Client: Which surface of the target does this nanobody cover?

Consultant: The target is a bacterial DUF4440 domain-containing protein, and the binder covers a largely hydrophobic patch formed by a helix, nearby strands and loops bearing aromatic side chains. All structures and binding effects here are computed estimates that still need experimental confirmation.

Client: The target sequence is: MTDRAKDEALIREVVARATRAWDANDATAYAAEFTEDSDYVAFDGTLLRGREANRALHAGLFDSVLYGTRMEGSIESIRFLTDDVAVVHLTGSVAFAWQREVPKGRRSRNTWVLVRTADGWRVAAFHNTWVRPMPAEGPLVRLFGEYVRWRTARARANG

The starting binder is: QVQLQESGGGLVQAGGSLRLSCAASGSISRFIAVGWYRQAPGKLRELVAAIFSGIGPEYADSVKGRFTISRDNAKNTVYLQMNSLKAEDTAVYYCNAVEWRDDKFYQYWGQGTQVTVSS

Predicted starting complex, target first:
Amino acid sequence: MTDRAKDEALIREVVARATRAWDANDATAYAAEFTEDSDYVAFDGTLLRGREANRALHAGLFDSVLYGTRMEGSIESIRFLTDDVAVVHLTGSVAFAWQREVPKGRRSRNTWVLVRTADGWRVAAFHNTWVRPMPAEGPLVRLFGEYVRWRTARARANG
Amino acid sequence: QVQLQESGGGLVQAGGSLRLSCAASGSISRFIAVGWYRQAPGKLRELVAAIFSGIGPEYADSVKGRFTISRDNAKNTVYLQMNSLKAEDTAVYYCNAVEWRDDKFYQYWGQGTQVTVSS
């Protein structure tokens, strides 16, 4: 197995362990895949600084609105920025206990920045966002754009 | 401390409608999630509907199409519109909210409001 292929397999194992921790609703095991000083941006934009904040948020969510949820998703890409830094894009979403599959149109995309540490690959930064396809054109988009142009022209005329 | 107070419960015939309200003592715009749970006698508390910040509402399969959750940030109030009620919807309904503030997770519950659906 090539050095790059070995590292890719190890990175896929980090993602797999994180997924299993989520499916067990185990916030400690989930956060353990992150570096101690990692940054985590949750689906609502909340920024968690450090592994402990990550653990505490997920422990609370697993005890409440995310109880019994599973993580469903797939890796879209793994790209090495250096021999010791990789970027992973993953799509998927959380499935509630009553859902056999994540509803279509409610998918997330997240970026994982992984770094090689003495203890293996760990997630140093994570950013999650809900995938909301927006039309590039359409009556509502055009009307809003016309409104924005009108408001901008008035602001510039006063200045 | 945020306080949550439910209202709007009561007795209603099957097929009828009720609207539950949950008034918060502070701003609800910062909550990670707001929602409704219910608990029938002898059963575990279950999630009915929730609004997650940045994601649209989610519903339990048993209420999807019949219940609608909404919120009014100006009034700091969360609503649950319950239509086509069934006997199996009989339960105490609880308002719930969660937030991350000052590096801590907070969870708030209301005291509950009884919904009873007669056949």
């Amino acid at each position: 197995m090539t050095d790059r292929a070995k590292d890719e397999a190890l990175i896929r194992e980090v993602v797999a362990r994180a997924t299993r921790a989520w499916d067990a609703n185990d916030a400690t095991a989930y956060a353990a895949e992150f570096t101690e000083d990692s940054d985590y941006v949750a689906f609502d934009g909340t920024l968690l600084r450090g592994r402990e904040a990550n653990r505490a948020l997920h422990a609370g969510l697993f005890d409440s609105v995310l109880y019994g949820t599973r993580m469903e998703g797939s890796i879209e890409s793994i790209r090495f920025l250096t021999d010791d830094v990789a970027v992973v894009h993953l799509t998927g979403s959380v499935a509630f206990a009553w859902q056999r599959e994540v509803p279509k149109g409610r998918r997330s995309r997240n970026t994982w920045v992984l770094v090689r540490t003495a203890d293996g690959w760990r997630v140093a930064a994570f950013h999650n966002t809900w995938v909301r396809p927006m039309p590039a054109e359409g009556p509502l988009v055009r009307l809003f754009g016309e409104y924005v142009r009108w408001r901008t022209a008035r602001a510039r005329a006063n200045g | 401390q945020v306080q949550l107070q439910e209202s709007g419960g009561g007795l209603v015939q099957a097929g009828g409608s009720l609207r539950l309200s949950c008034a918060a003592s502070g701003s609800i715009s910062r909550f990670i999630a707001v929602g409704w749970y219910r608990q029938a006698p002898g059963k575990l508390r279950e999630l009915v509907a929730a609004i997650f910040s940045g994601i649209g509402p989610e519903y339990a399969d048993s209420v999807k199409g019949r219940f609608t959750i909404s919120r009014d940030n100006a009034k700091n109030t969360v609503y649950l519109q319950m239509n086509s009620l069934k006997a199996e919807d009989t339960a105490v309904y609880y308002c719930n909210a969660v937030e991350w503030r000052d590096d801590k997770f907070y969870q708030y519950w209301g005291q509950g409001t009884q919904v009873t659906v007669s056949s």

Numbering is sequential along each chain, not by an antibody scheme. Binder Phe105, in CDR3, rests on the target helix at Leu57, Gly60 and Leu61. In the model, does Phe105 to Tyr tighten or loosen the complex?

Consultant: It loosens the modelled complex greatly, leaving no reliable pose to show why the added hydroxyl hurts. The starting binder remains the reference, the best design so far, on which each mutant is built.

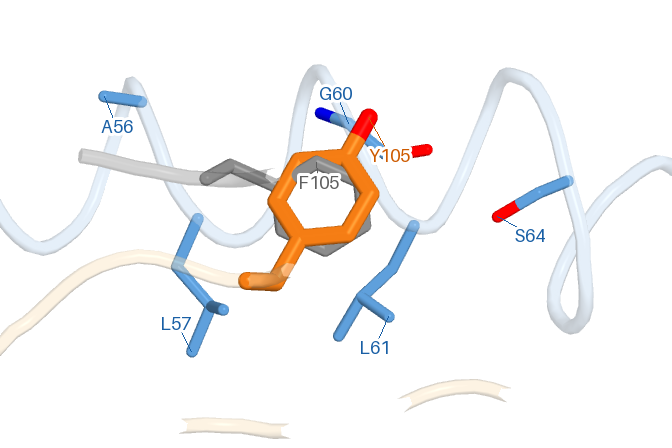
Phe105 to Tyr, with the old side chain gray, the new one orange, and target residues, including Leu57, Gly60 and Leu61, blue. Only one of the repeated predictions is pictured each time, with dashes for its possible hydrogen bonds; the description keeps to bonds found in a majority of the models.

Client: In CDR2, binder Phe52 touches target Phe43, Val65, Leu66 and Phe96, while binder Ile55 touches target Phe43 and Trp130. With Phe52 to Ile and Ile55 to Met, would the complex be more or less stable?

Consultant: More stable, by prediction, so this becomes the reference. Ile52 keeps those partners except Leu66, and Met55 lies against target Arg106 and Trp130. A smaller hydrophobe beside a longer, flexible one may fit better, though neither substitution can be credited alone.

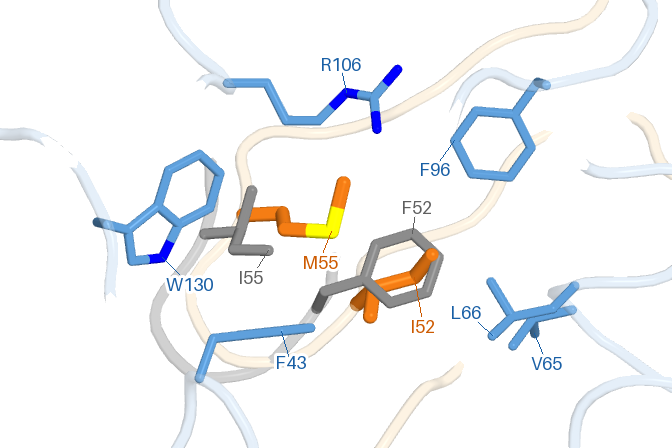
Phe52 to Ile and Ile55 to Met, with target Phe43, Val65, Phe96, Arg106 and Trp130.

Client: Binder Ser53 sits against target Asp44, and binder Phe105 against the target helix. Is binding up, down or flat after Ser53 to Leu with Phe105 to Leu?

Consultant: Predicted binding is far down, and no dependable pose emerges. Leucine may suit the acidic neighbour poorly or cover less helix than a ring does.

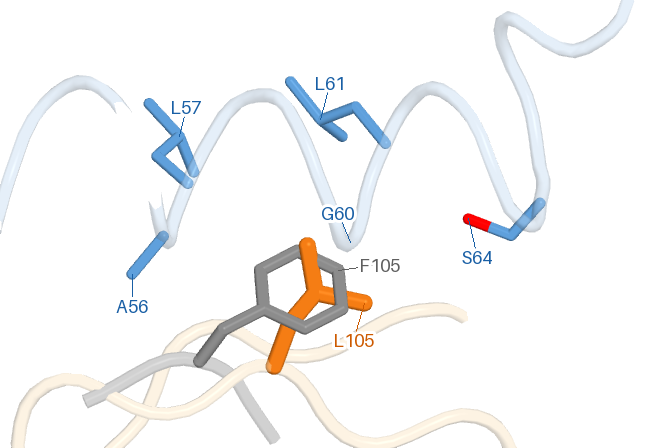
Phe105 to Leu, with target Leu57, Gly60 and Leu61.

Client: Binder Val98, in CDR3, only grazes target Leu61 and Ser64. Is Val98 to Asp likely to harm binding?

Consultant: No, it is predicted to help, and it joins the reference. Asp98 hydrogen-bonds to target Ser64, probably putting an underused position to work. Elsewhere, binder Ser53 gains a hydrogen bond to target Asp44, while binder Trp100 loses contact with target Thr46.

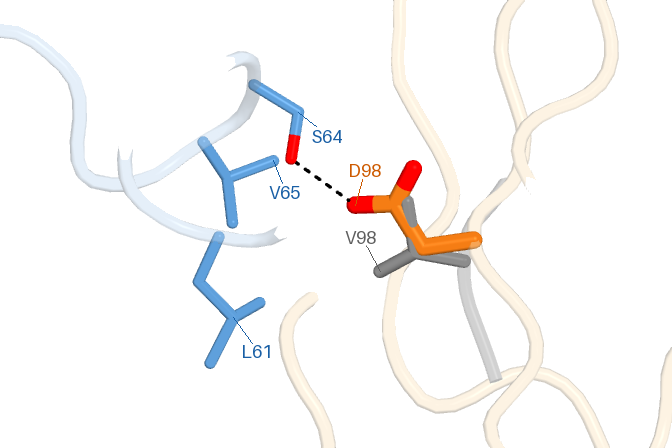
Val98 to Asp, with target Leu61, Ser64 and Val65.

Client: Binder Ala33, in CDR1, touches target Val65, and binder Tyr59, in CDR2, hydrogen-bonds through its backbone to target Trp98. Explain what Ala33 to Gly with Tyr59 to Asp does.

Consultant: The pair severely impairs predicted binding. Gly33 hardly reaches Val65, while Asp59 keeps the backbone bond. Binder Ala50 and Trp100 pick up target Val65 and Thr46 respectively, but the missing methyl, the added charge, or both apparently cost more.

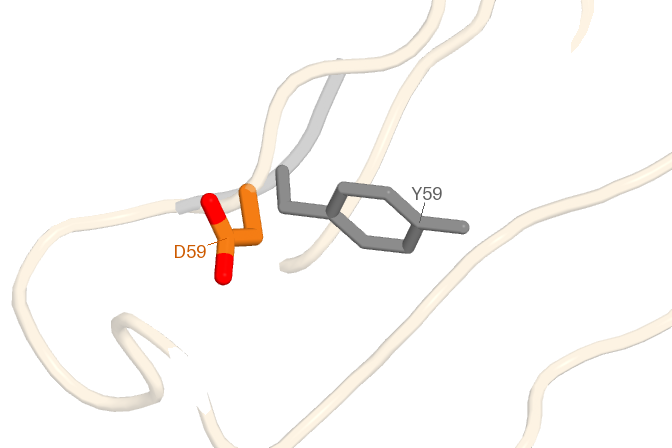
Tyr59 to Asp, with no target residue near enough to be drawn.

Client: Binder Phe105 still meets target Leu57, Gly60 and Leu61. In the present reference, is binding preserved, improved or reduced following Phe105 to Tyr?

Consultant: Reduced, in the prediction. Tyr105 hydrogen-bonds to the Gly60 backbone but gives up Leu61, and binder Trp100 trades target Ala56 for Thr46. The new bond seemingly fails to repay the altered packing in this setting.

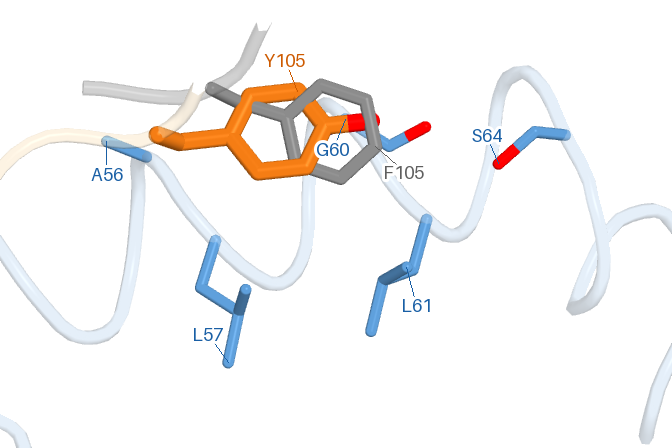
Phe105 to Tyr, with target Ala56, Leu57, Gly60 and Leu61.

Client: Binder Ser53 and Asp98 hydrogen-bond to target Asp44 and Ser64 respectively. Does Ser53 to Phe with Asp98 to Leu tighten or loosen the complex?

Consultant: It loosens the modelled complex. Phe53 spreads over target Ala42, Phe43, Asp44 and Leu61, and Leu98 over target Ser64 and Val65. Both hydrogen bonds disappear, as does one from binder Gly54 to target Trp130, suggesting that extra packing cannot replace these polar links.

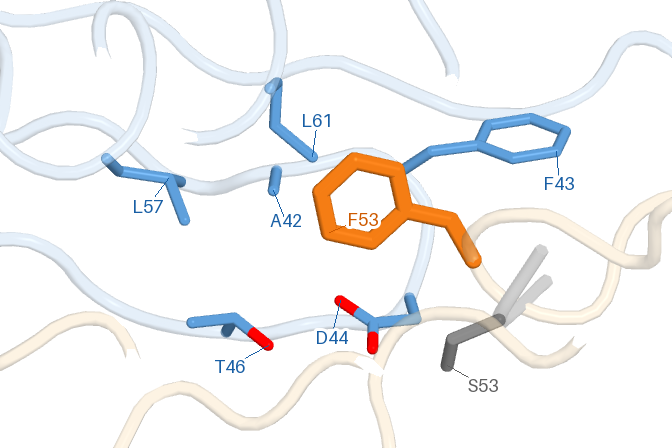
Ser53 to Phe, with target Ala42, Phe43, Asp44 and Leu61.

Client: Binder Ile52 now touches target Val65, and binder Met55 touches target Phe43, Arg106 and Trp130. Would Ile52 to Phe with Met55 to Gly make the complex more or less stable?

Consultant: Much less stable, by computation, with no trustworthy pose. The starting binder accommodates Phe52, so losing the methionine side chain is the likelier cause, though this mutant does not isolate it.

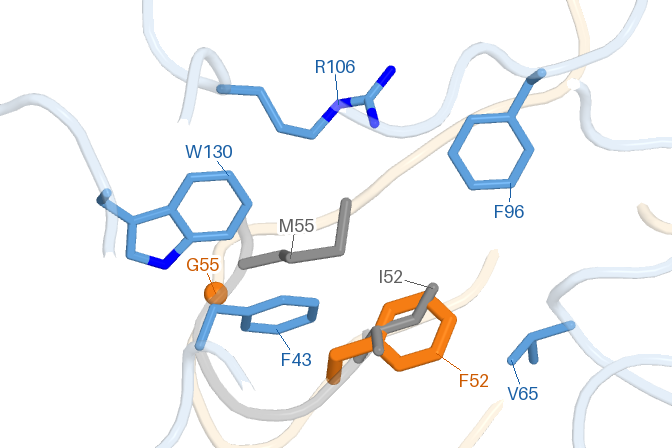
Ile52 to Phe and Met55 to Gly, laid onto the reference pose, with target Phe43, Val65, Arg106 and Trp130.

Client: Binder Ile32, in CDR1, brushes target Leu57 and Leu61, and binder Tyr59 has its backbone bond to target Trp98. Up, down or flat after Ile32 to Leu with Tyr59 to Arg?

Consultant: Predicted binding is about flat, so the reference stands. Leu32 makes only glancing contacts, now including target Asp44 and Thr46. Arg59 keeps the bond, presumably because it needs only the backbone.

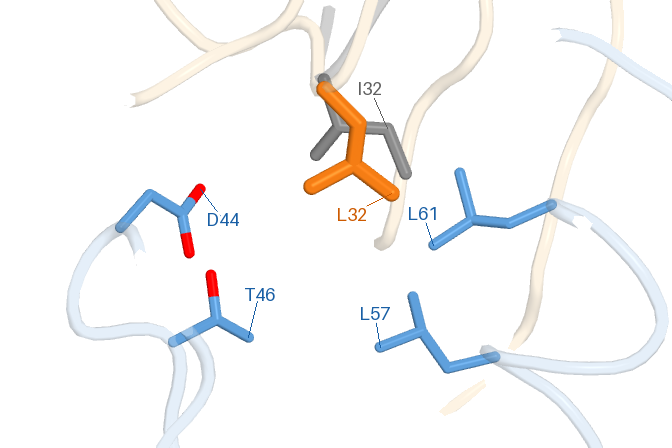
Ile32 to Leu, with target Asp44, Thr46, Leu57 and Leu61.

Client: Binder Asp103, in CDR3, scarcely reaches target Ala53. Is Asp103 to Asn likely to be harmful?

Consultant: No, it is predicted to be roughly neutral, and the reference is unchanged. Asn103 also just skims Ala53, so removing the charge seems to matter little here.

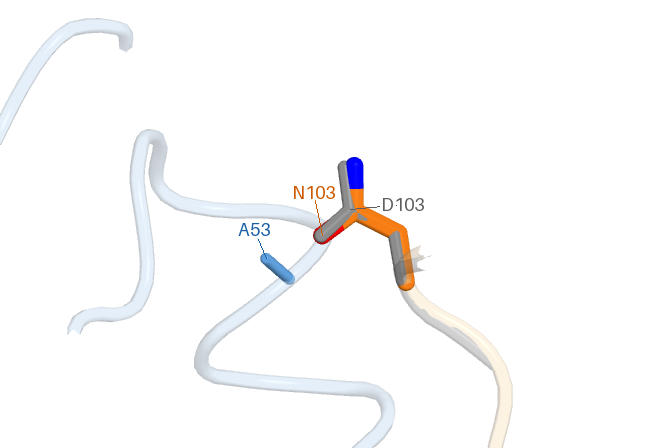
Asp103 to Asn, with target Ala53.

Client: Binder Gly54, in CDR2, bonds through its backbone to target Trp130, and binder Phe105 covers the target helix. What does Gly54 to Glu with Phe105 to Leu do?

Consultant: It greatly impairs predicted binding, and the binder cannot be placed reliably. Glutamate might crowd the CDR2 turn or repel target Asp44, but the lost ring could equally be responsible.

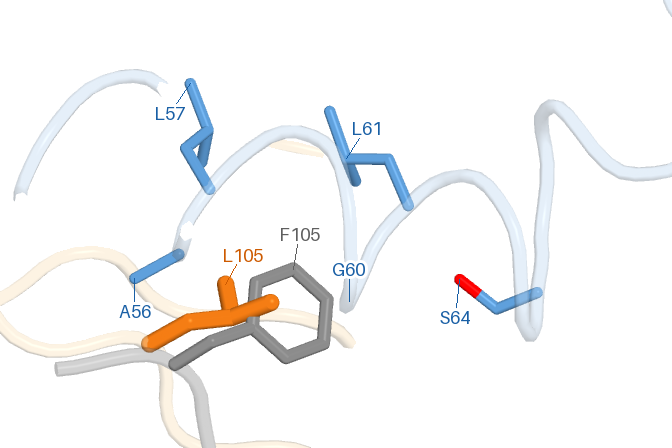
Phe105 to Leu, with target Leu57, Gly60 and Leu61.

Client: Binder Glu58, in CDR2, touches target Phe96, hydrogen-bonds to target Gln99 and forms a salt bridge with target Arg106. Is binding preserved, improved or reduced following Glu58 to Ile?

Consultant: Approximately preserved in the model, and the reference keeps Glu58. Ile58 retains only Phe96. Perhaps the polar contacts bring little net gain once the cost of shedding water is paid.

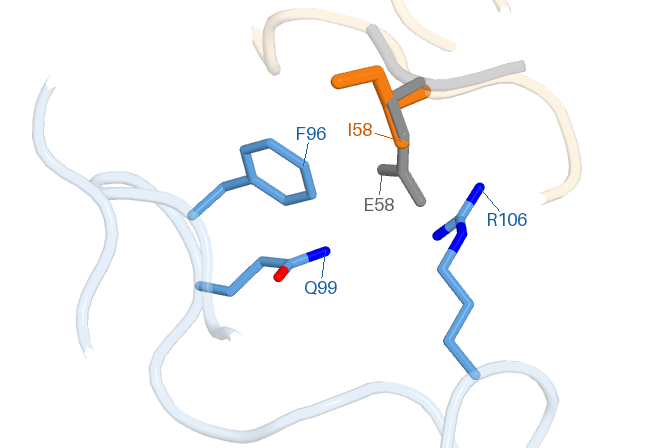
Glu58 to Ile, with target Phe96, Gln99 and Arg106.

Client: Binder Glu58 has those same partners, and binder Ala33 sits on target Val65. Does Ala33 to Asp with Glu58 to Lys tighten or loosen the complex?

Consultant: It loosens the modelled complex drastically, leaving no credible pose. Aspartate would press a charge against hydrophobic Val65, and lysine would face the target's positive Arg106; either could be to blame.

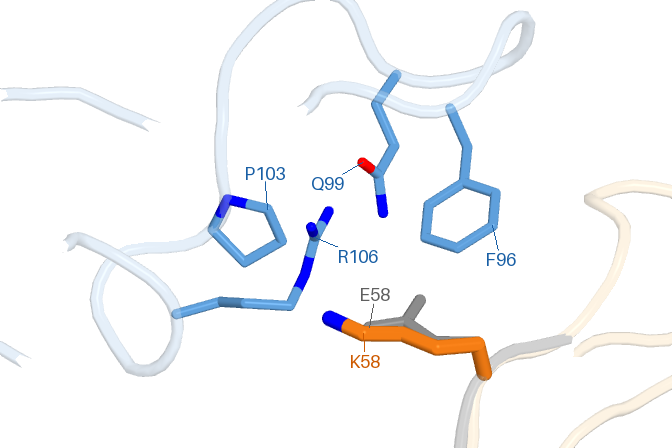
Glu58 to Lys, laid onto the reference pose, with target Phe96, Gln99 and Arg106.

Client: Binder Ile52 contacts target Val65, and the backbone of binder Tyr59 bonds to target Trp98. With Ile52 to Glu and Tyr59 to Phe, would the complex be more or less stable?

Consultant: Far less stable, by prediction, with no settled pose. Phe59 merely drops a hydroxyl, so I suspect the charge that Glu52 brings to a hydrophobic patch, although the two are not separated.

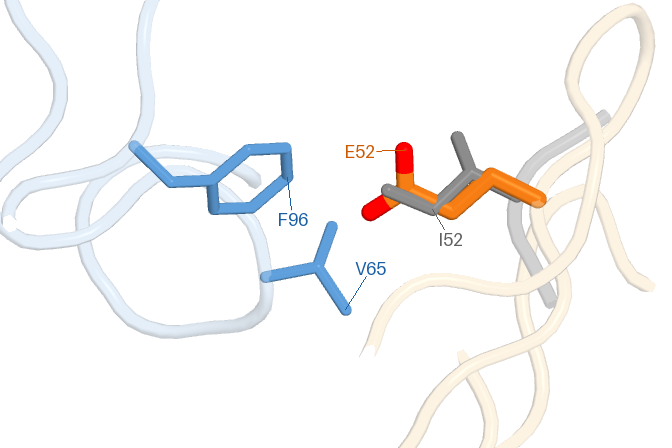
Ile52 to Glu, laid onto the reference pose, with target Val65 and Phe96.

Client: Take binder Gly54, bonded to target Trp130, and binder Phe105, on the target helix. Up, down or flat after Gly54 to Leu with Phe105 to Leu?

Consultant: Sharply down in the model, without a reliable pose. The turn may lack room for a side chain. However, every mutant carrying Leu105 fares badly and each has another substitution, so the blame stays unresolved.

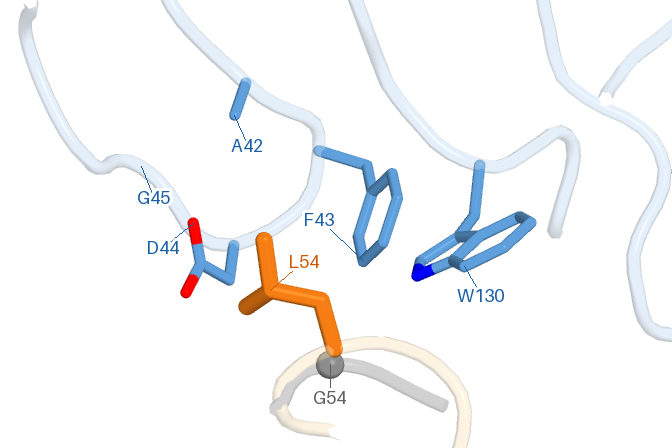
Gly54 to Leu, laid onto the reference pose, with target Phe43, Asp44 and Trp130.

Client: Binder Asp103 grazes target Ala53, and binder Phe105 rests on target Leu57, Gly60 and Leu61. Is Asp103 to Asn with Phe105 to Tyr likely to be harmful?

Consultant: No, the pair is predicted to be beneficial, and this becomes the reference. Asn103 lies against target Arg49 and hydrogen-bonds to its backbone. Tyr105 bonds to the Gly60 backbone while keeping all of phenylalanine's partners. In the same background, Asn103 alone is neutral and Tyr105 alone is worse, so they appear to cooperate, perhaps by letting CDR3 settle differently.

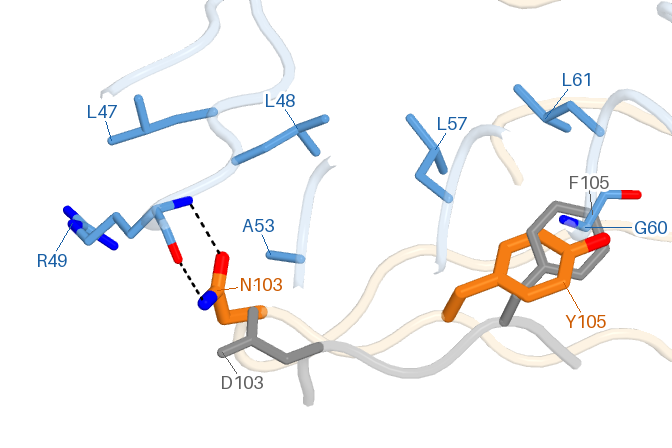
Asp103 to Asn and Phe105 to Tyr, with target Arg49, Leu57, Gly60 and Leu61.

Client: Binder Glu58 meets target Phe96 and Arg106, and binder Asn103 holds target Arg49. Explain what Glu58 to Ala with Asn103 to Leu does.

Consultant: It strongly impairs predicted binding, and no convincing pose remains. Leucine's side chain cannot hydrogen-bond, which may undo the cooperation with binder Tyr105. Alanine may also lose the Phe96 contact that both glutamate and isoleucine provide.

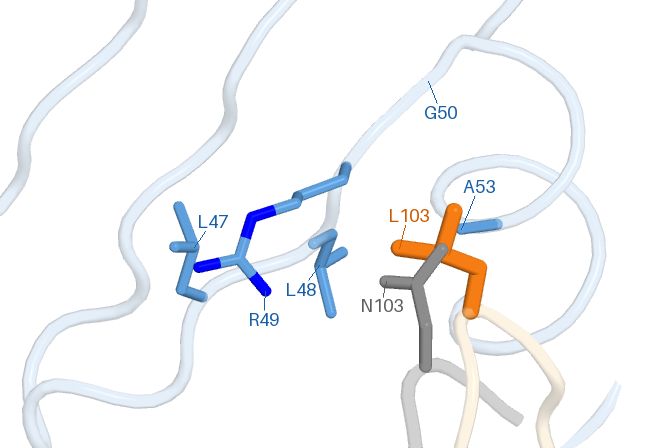
Asn103 to Leu, laid onto the reference pose, with target Leu48, Arg49 and Ala53.

Client: Which design is best overall?

Consultant: The one carrying Phe52 to Ile, Ile55 to Met, Val98 to Asp, Asp103 to Asn and Phe105 to Tyr. Its predicted binding is far better than the starting binder's, and its interface is modelled with confidence.

Its sequence is: QVQLQESGGGLVQAGGSLRLSCAASGSISRFIAVGWYRQAPGKLRELVAAIISGMGPEYADSVKGRFTISRDNAKNTVYLQMNSLKAEDTAVYYCNADEWRDNKYYQYWGQGTQVTVSS

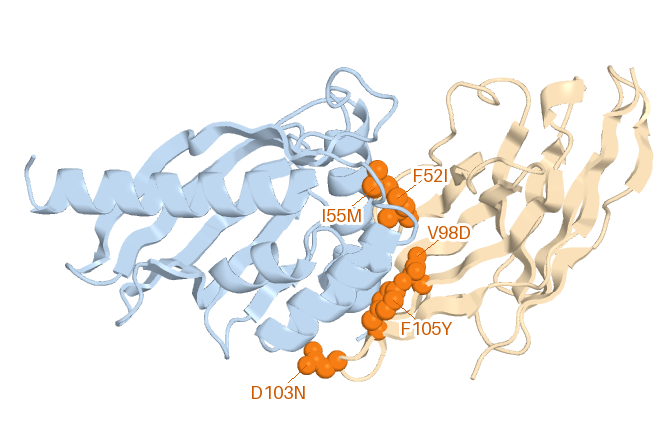
The whole final complex, with the target pale blue, the binder pale orange, and side chains that differ from the start as orange spheres.

Client: What does this target want from a binder?

Consultant: The predictions favor hydrophobic cover supported by well-placed hydrogen bonds. In CDR3, that means aromatic Trp100 across target Thr46, Leu48, Ala53 and Leu57, and Tyr105 on the helix, provided Asn103 accompanies it to reach target Arg49. On the loops, they favor small, nonpolar binder Ala33 against target Val65, aliphatic binder Ile52 against target Val65 and Phe96, and flexible binder Met55 among target Phe43, Phe96, Arg106 and Trp130.

Short polar side chains suit binder positions 53 and 98, facing target Asp44 and Ser64. Binder Gly54 and Tyr59 supply backbone bonds. The framework contributes too: binder Tyr37 bonds to the target backbone at Ser64 and Val65, and binder Leu47 and Asp61 lie against target Trp98. The salt bridge from binder Glu58 looks dispensable.

The predictions argue against charge at binder positions 33 and 52, glycine at 33 or 55, bulk at 53 and 54, and leucine at 98, 103 or 105. Lysine or alanine at 58 and aspartate at 59 are also suspect. All these warnings come from paired substitutions, so each is tentative on its own.